# Designing a minibinder for a Halobacterial output domain-containing protein

The target is a Halobacterial output domain-containing protein from Dolichocephalovirinae, possibly a single domain of it. Its binding site combines β-strands bearing tyrosines with an acidic loop. All structures and binding effects here are inferred by computation, not observed.

Target sequence: MAEVLNVEFHVLDAVDDAVDYLTTQTAAEARAQELYEATGERHVVEQVTYYATDRVVLAAFPPYPEEDEDL

Starting binder, 88 residues: SREERRKVRAVVRRATLVLHEAFNEILRRVKQGEISIEEGEEQLDEVVAEVIREILESDLPEPVKERLVSRRRQRGERMKSLLRSLAS

Predicted starting complex, target first:
Amino acid sequence: MAEVLNVEFHVLDAVDDAVDYLTTQTAAEARAQELYEATGERHVVEQVTYYATDRVVLAAFPPYPEEDEDL
Amino acid sequence: SREERRKVRAVVRRATLVLHEAFNEILRRVKQGEISIEEGEEQLDEVVAEVIREILESDLPEPVKERLVSRRRQRGERMKSLLRSLAS
């Protein structure tokens, strides 16, 4: 599996623009609810994950025999 | 209006994608030693400027452009801080 370097929780407004960034899902959900109550507009909690690599092969069927796929 | 909102969302989604993809590539290059952290920060600034230019060239209302630009500057500074944290 890819190594996770960091996780952010973004609070998105009605046009999908991030208006706040929290370190936990619970905090982001509380903030999104607060913003919904204050504005009347839907807010979304989005998880953004930063990996050690930009791609990960999870499985091949059948397994790769020996082909070199490295950059 | 609904059409205006759709236009704003399209601009925002493109800007978000461009920045996210650029950040991941810059982070990879820094961690692999291809560029320094300082070079990575300069490249992030360049991408943020490109995204800001696209927002300013859009046909969105000026108050909307100002808000989106301000948020991109803030995001850019946050991304540079994140780059230093993750690259160390």

The binder meets the target through helices 1 and 3. Its arginines pair with target E8, D13, D16, D17 and E41, while its H20, F23, L82 and L86 rest against target Y50. Every replacement is made in the binder, and each design is compared with the parent sequence, the best one so far.

## Design 1: R71W

What happens when tryptophan replaces R71 in helix 3?

Result: Computed binding goes down, and the parent sequence stays. R71 forms salt bridges with target D13 and D17, which neutral tryptophan cannot do. Its bulky ring may also fit poorly, but the model finds no reliable binding arrangement, so the cause is uncertain.

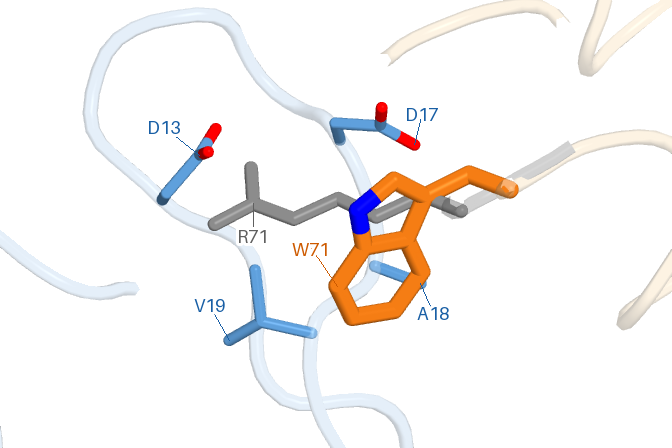
R71W beside target D13, D17, A18 and V19, with the old side chain gray, the new one orange and target residues blue. In every panel, a dashed line is a polar contact in that particular model; only those that persist from model to model count as bonds in the text.

## Design 2: R72N and L82V

How do two shorter side chains in helix 3 fare?

Result: The pair is computed to be unfavorable and is dropped. In the parent sequence, R72 pairs with target D17 and L82 lies against target Y50. Lost charge or lost reach could matter, but the new complex is too uncertain to interpret, and neither replacement is tested alone.

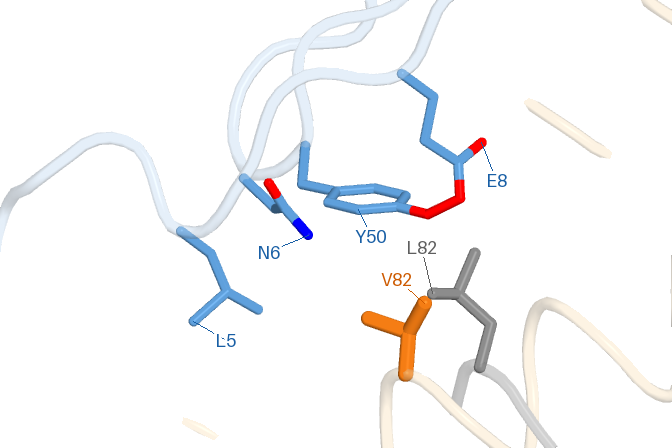
L82V with target L5, N6, E8 and Y50.

## Design 3: R13I

What does isoleucine do at position 13 in helix 1?

Result: Computed binding is about level, so the parent sequence stays. R13 packs against target D16 and forms a salt bridge with it, whereas I13 only grazes it. Binder R9 loses a hydrogen bond to the target backbone, and binder L27 gains contact with target Y51. This salt bridge appears dispensable.

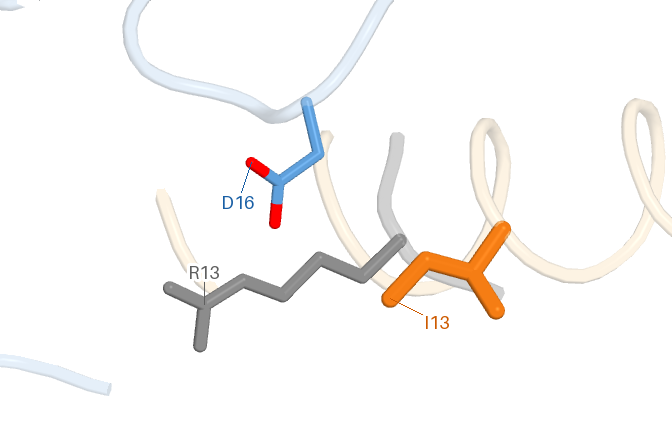
R13I with target D16.

## Design 4: F23H

How does histidine compare with F23 in helix 1?

Result: The modelled interface is about as good, and the replacement is not kept. Either ring lies against target Y50. Binder N24 gains contacts with target Y50 and Y51, while binder L82 and L86 lose some packing, so the changes may cancel.

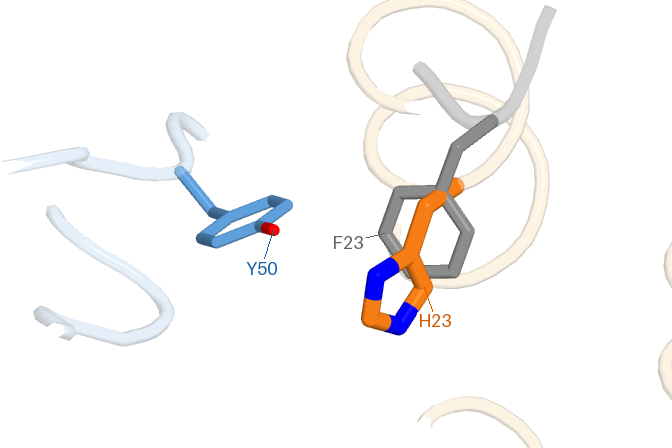
F23H with target Y50.

## Design 5: T16R

What follows from arginine at position 16 in helix 1?

Result: The modelled interface improves, and T16R joins the parent sequence. T16 has no lasting target contact. R16 reaches far enough to pack against target L12, form a salt bridge with E46 and hydrogen-bond to the D16 backbone. Its own backbone also hydrogen-bonds to target R55, and binder N24 engages target Y50 and Y51. These gains presumably outweigh having the positive charges of R16 and R55 close together.

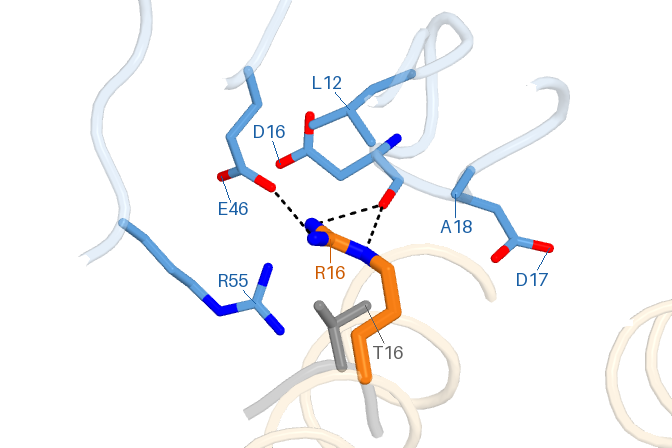
T16R with target L12, D16, D17, A18, E46 and R55.

## Design 6: R78H

What happens with histidine at position 78 in helix 3?

Result: The replacement is computed to be unfavorable and is set aside. In this parent sequence, R78 packs against target Y21 and hydrogen-bonds to its backbone. H78 instead hydrogen-bonds to target E8, which may be a poor trade for leaving Y21.

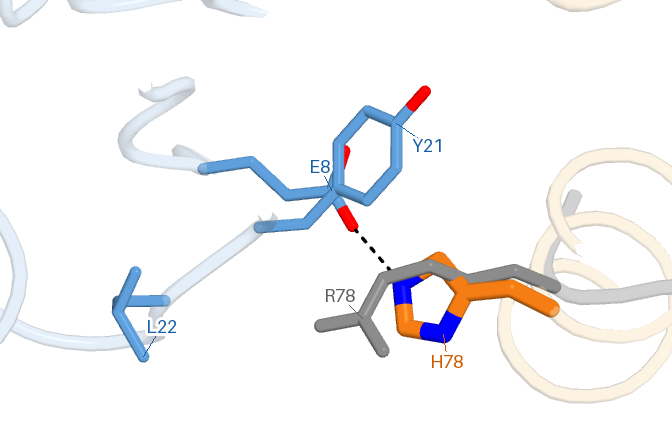
R78H with target E8, Y21 and L22.

## Design 7: M79H

What about histidine at the next position in helix 3?

Result: Computed binding goes down, so M79 remains. Methionine makes no consistent target contact, and histidine merely brushes target Y50. Elsewhere, binder L27 and K31 gain packing on target L5, while binder R5 and L82 lose contacts. These mixed changes do not clearly explain the decline.

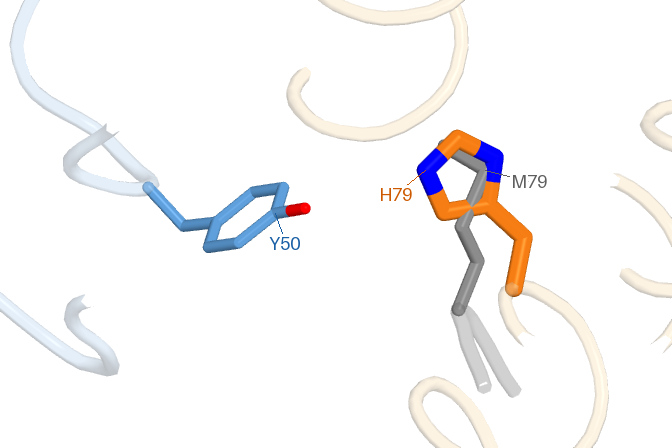
M79H with target Y50.

## Design 8: N24R

How does arginine compare with N24 in helix 1?

Result: Computed binding goes up, and N24R is carried forward. Both side chains pack against target Y50, but R24 lacks asparagine's hydrogen bonds to the backbone of target Y51 and A52. Binder R16 no longer sits close to the like charge of target R55. That relief may help, although the contacts do not establish the reason for the gain.

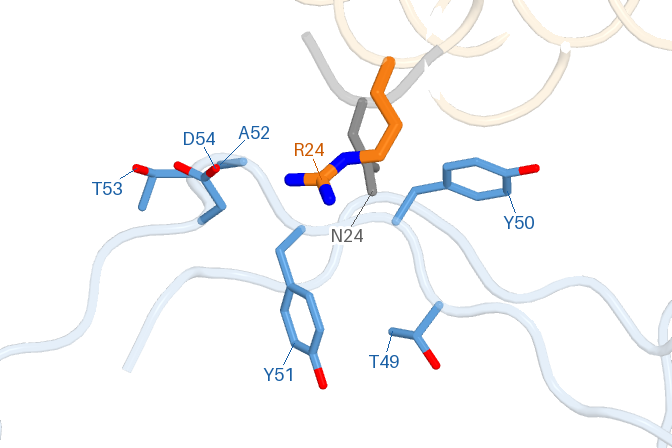
N24R with target T49, Y50, Y51, A52, T53 and D54.

## Design 9: R75A

What does trimming R75 in helix 3 to alanine do?

Result: The modelled interface deteriorates, and R75 stays. Arginine forms a salt bridge with target E8, packs against Y21 and hydrogen-bonds to Y50. Alanine's methyl group scarcely reaches Y21. Binder R78 takes up a salt bridge with E8, apparently without making up the loss.

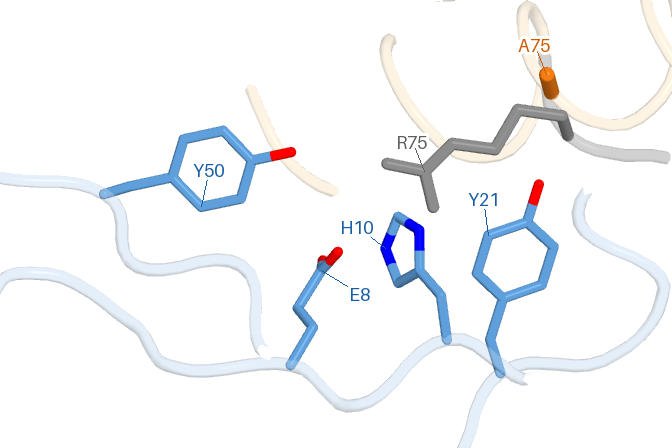
R75A with target E8, H10, Y21 and Y50.

## Design 10: R13H and R16Y

How do rings fare in place of two helix 1 arginines?

Result: Computed binding goes down sharply, and neither replacement is kept. H13 still contacts target D16, with a hydrogen bond replacing the salt bridge. Y16 gives up arginine's contacts with target L12, D16 and E46 and only skims V48. Since R13I was tolerated, position 16 is the likelier cause, though this design cannot separate the two.

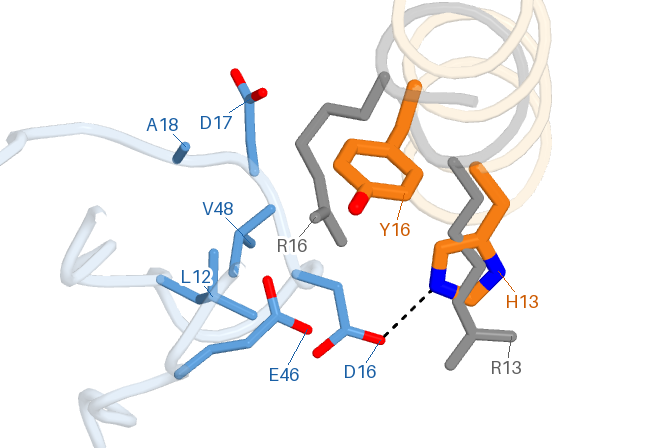
R16Y and R13H with target L12, D16, D17, A18, E46 and V48.

## Design 11: F23L and R78H

What happens with leucine in helix 1 and histidine in helix 3 together?

Result: The pair is computed to be favorable, and both enter the parent sequence. L23 keeps the packing against target Y50, and H78 keeps that against target Y21. Binder R24 now packs against target Y51 and hydrogen-bonds to the backbone of Y51 and A52, while binder L82 leaves Y50. Helix 1 may be seated better. R78H alone was unfavorable in an earlier parent sequence, but F23L is never tested alone, so neither can take the credit.

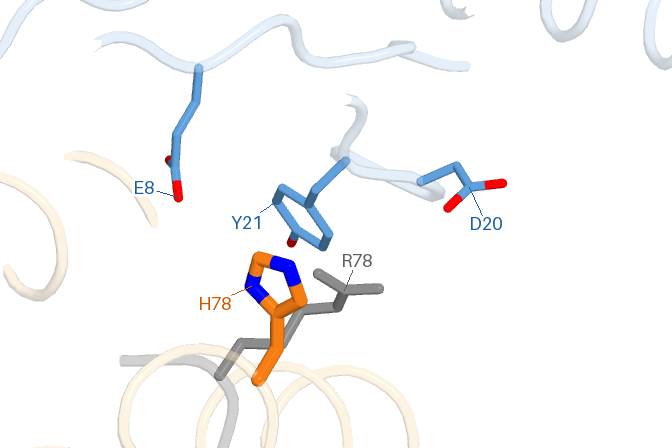
R78H with target E8, D20 and Y21.

## Design 12: R5V

What does valine do near the start of helix 1?

Result: Computed binding hardly moves, and R5 is retained. Arginine rests against target V15 and pairs with target E41, while valine only just reaches V15. This salt bridge seems to add little, perhaps because water competes for charges at an interface's edge.

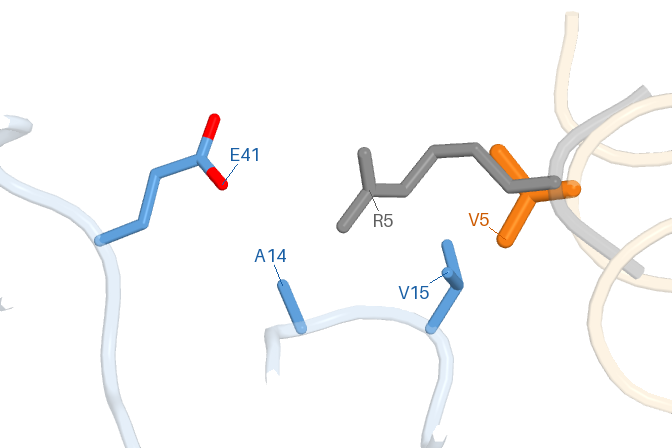
R5V with target A14, V15 and E41.

## Design 13: V12I and R16V

How do these branched, nonpolar side chains fare in helix 1?

Result: The modelled interface deteriorates, so the parent sequence stands. I12 keeps contact with target D17 and adds V15. V16 holds none of arginine's contacts with target L12, D16 and E46, and binder R13 also lets go of D16. The loss of R16 is a plausible cause, but it is not isolated.

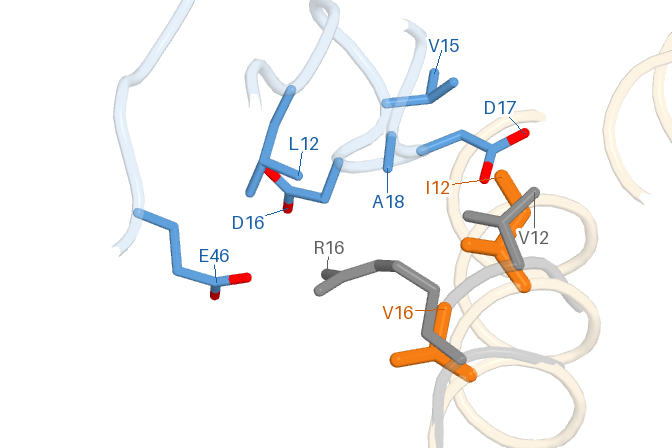
V12I and R16V with target L12, V15, D16, D17, A18 and E46.

## Design 14: R71L

What follows from leucine at position 71 in helix 3?

Result: Computed binding is essentially unchanged, and R71 stays. L71 trades the salt bridges with target D13 and D17 for packing against D17 and V19. Binder R67 now pairs with D13, and binder R9 replaces R13 as the partner of target D16. Neighbors may therefore cover the lost charge. Tryptophan's earlier decline could reflect its bulk, though the parent sequence differed.

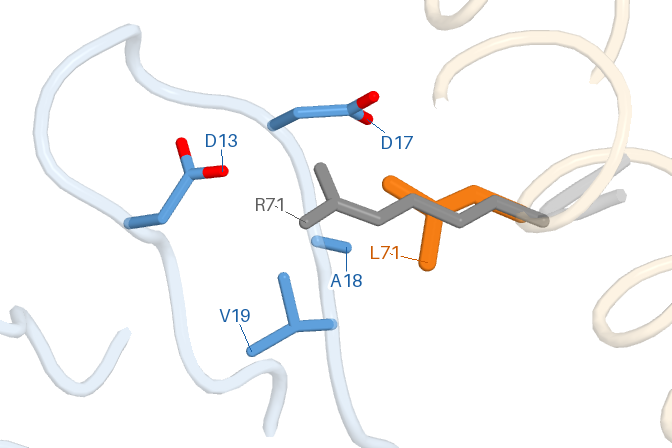
R71L with target D13, D17, A18 and V19.

## Design 15: R75A

How does alanine at position 75 fare in the current parent sequence?

Result: The modelled interface deteriorates greatly, and R75 is kept. The links to target E8 and Y50 vanish again, leaving only a faint touch on Y21. Binder R16 also loses contacts with target L12 and D16, though it gains a hydrogen bond to H10. Position 78, now histidine, supplies no substitute salt bridge to E8, which may explain the steeper decline.

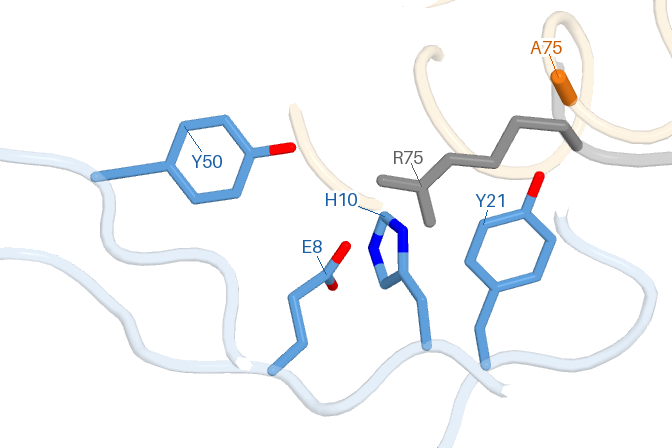
R75A with target E8, H10, Y21 and Y50.

## Design 16: V12R and L23I

What do arginine and isoleucine do at these helix 1 positions?

Result: The pair is computed to be strongly unfavorable and is discarded. I23 still lies against target Y50. R12 keeps contact with target D17 and adds packing and a backbone hydrogen bond at V15. However, binder R5 and V8 lose V15, and binder R13 loses its packing on target D16. The long arginine may crowd this loop, but an effect of L23I cannot be excluded.

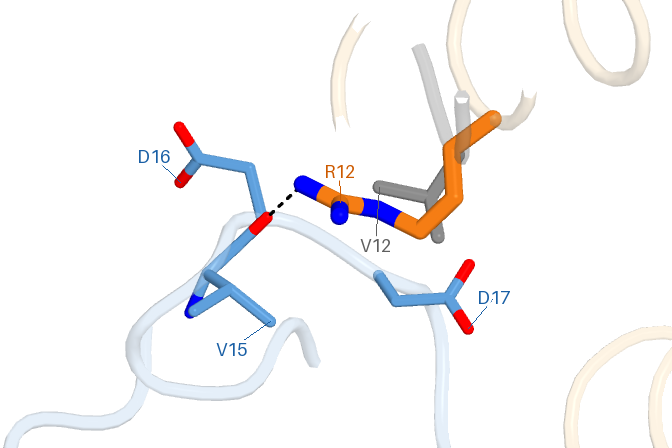
V12R with target V15, D16 and D17.

## The final design

The best sequence is design 11, carrying T16R, F23L, N24R and R78H. Its computed binding is far better than the starting binder's, and its interface is predicted with confidence.

Final sequence: SREERRKVRAVVRRARLVLHEALREILRRVKQGEISIEEGEEQLDEVVAEVIREILESDLPEPVKERLVSRRRQRGEHMKSLLRSLAS

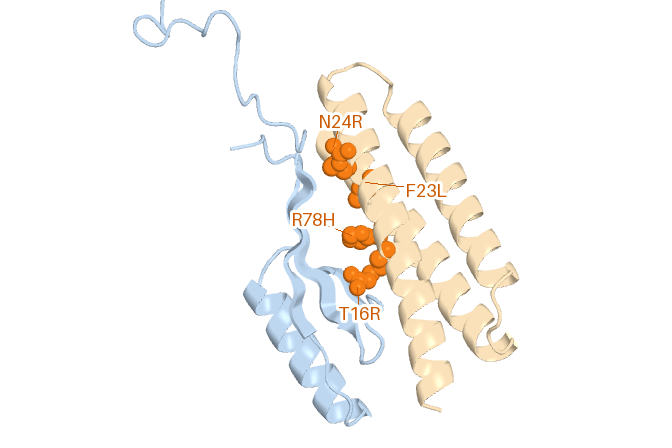
The final complex, with the target pale blue, the binder pale orange and side chains that differ from the start as orange spheres.

## What this target wants from a binder

The predictions most clearly favor arginine at binder positions 16 and 75, where a long, charged side chain can both pack and form a salt bridge. R16 connects target L12, D16 and E46, while R75 connects target E8, Y21 and Y50.

Around the target's tyrosines, they favor arginine at binder position 24, and L23 combined with H78. Binder H20, L23, R24 and L27 gather around target Y50, while H78 rests against target Y21. At the acidic loop, the favored design keeps compact V8 and V12 and pairs R72 with target D17, though none of these is tested alone. Charge looks more negotiable at binder positions 5, 13 and 71, which tolerate valine, isoleucine and leucine respectively.

The predictions argue against alanine at 75, tryptophan at 71, histidine at 79 and R78H without its accompanying changes. They also disfavor both pairs that remove R16, as well as R72N with L82V and V12R with L23I.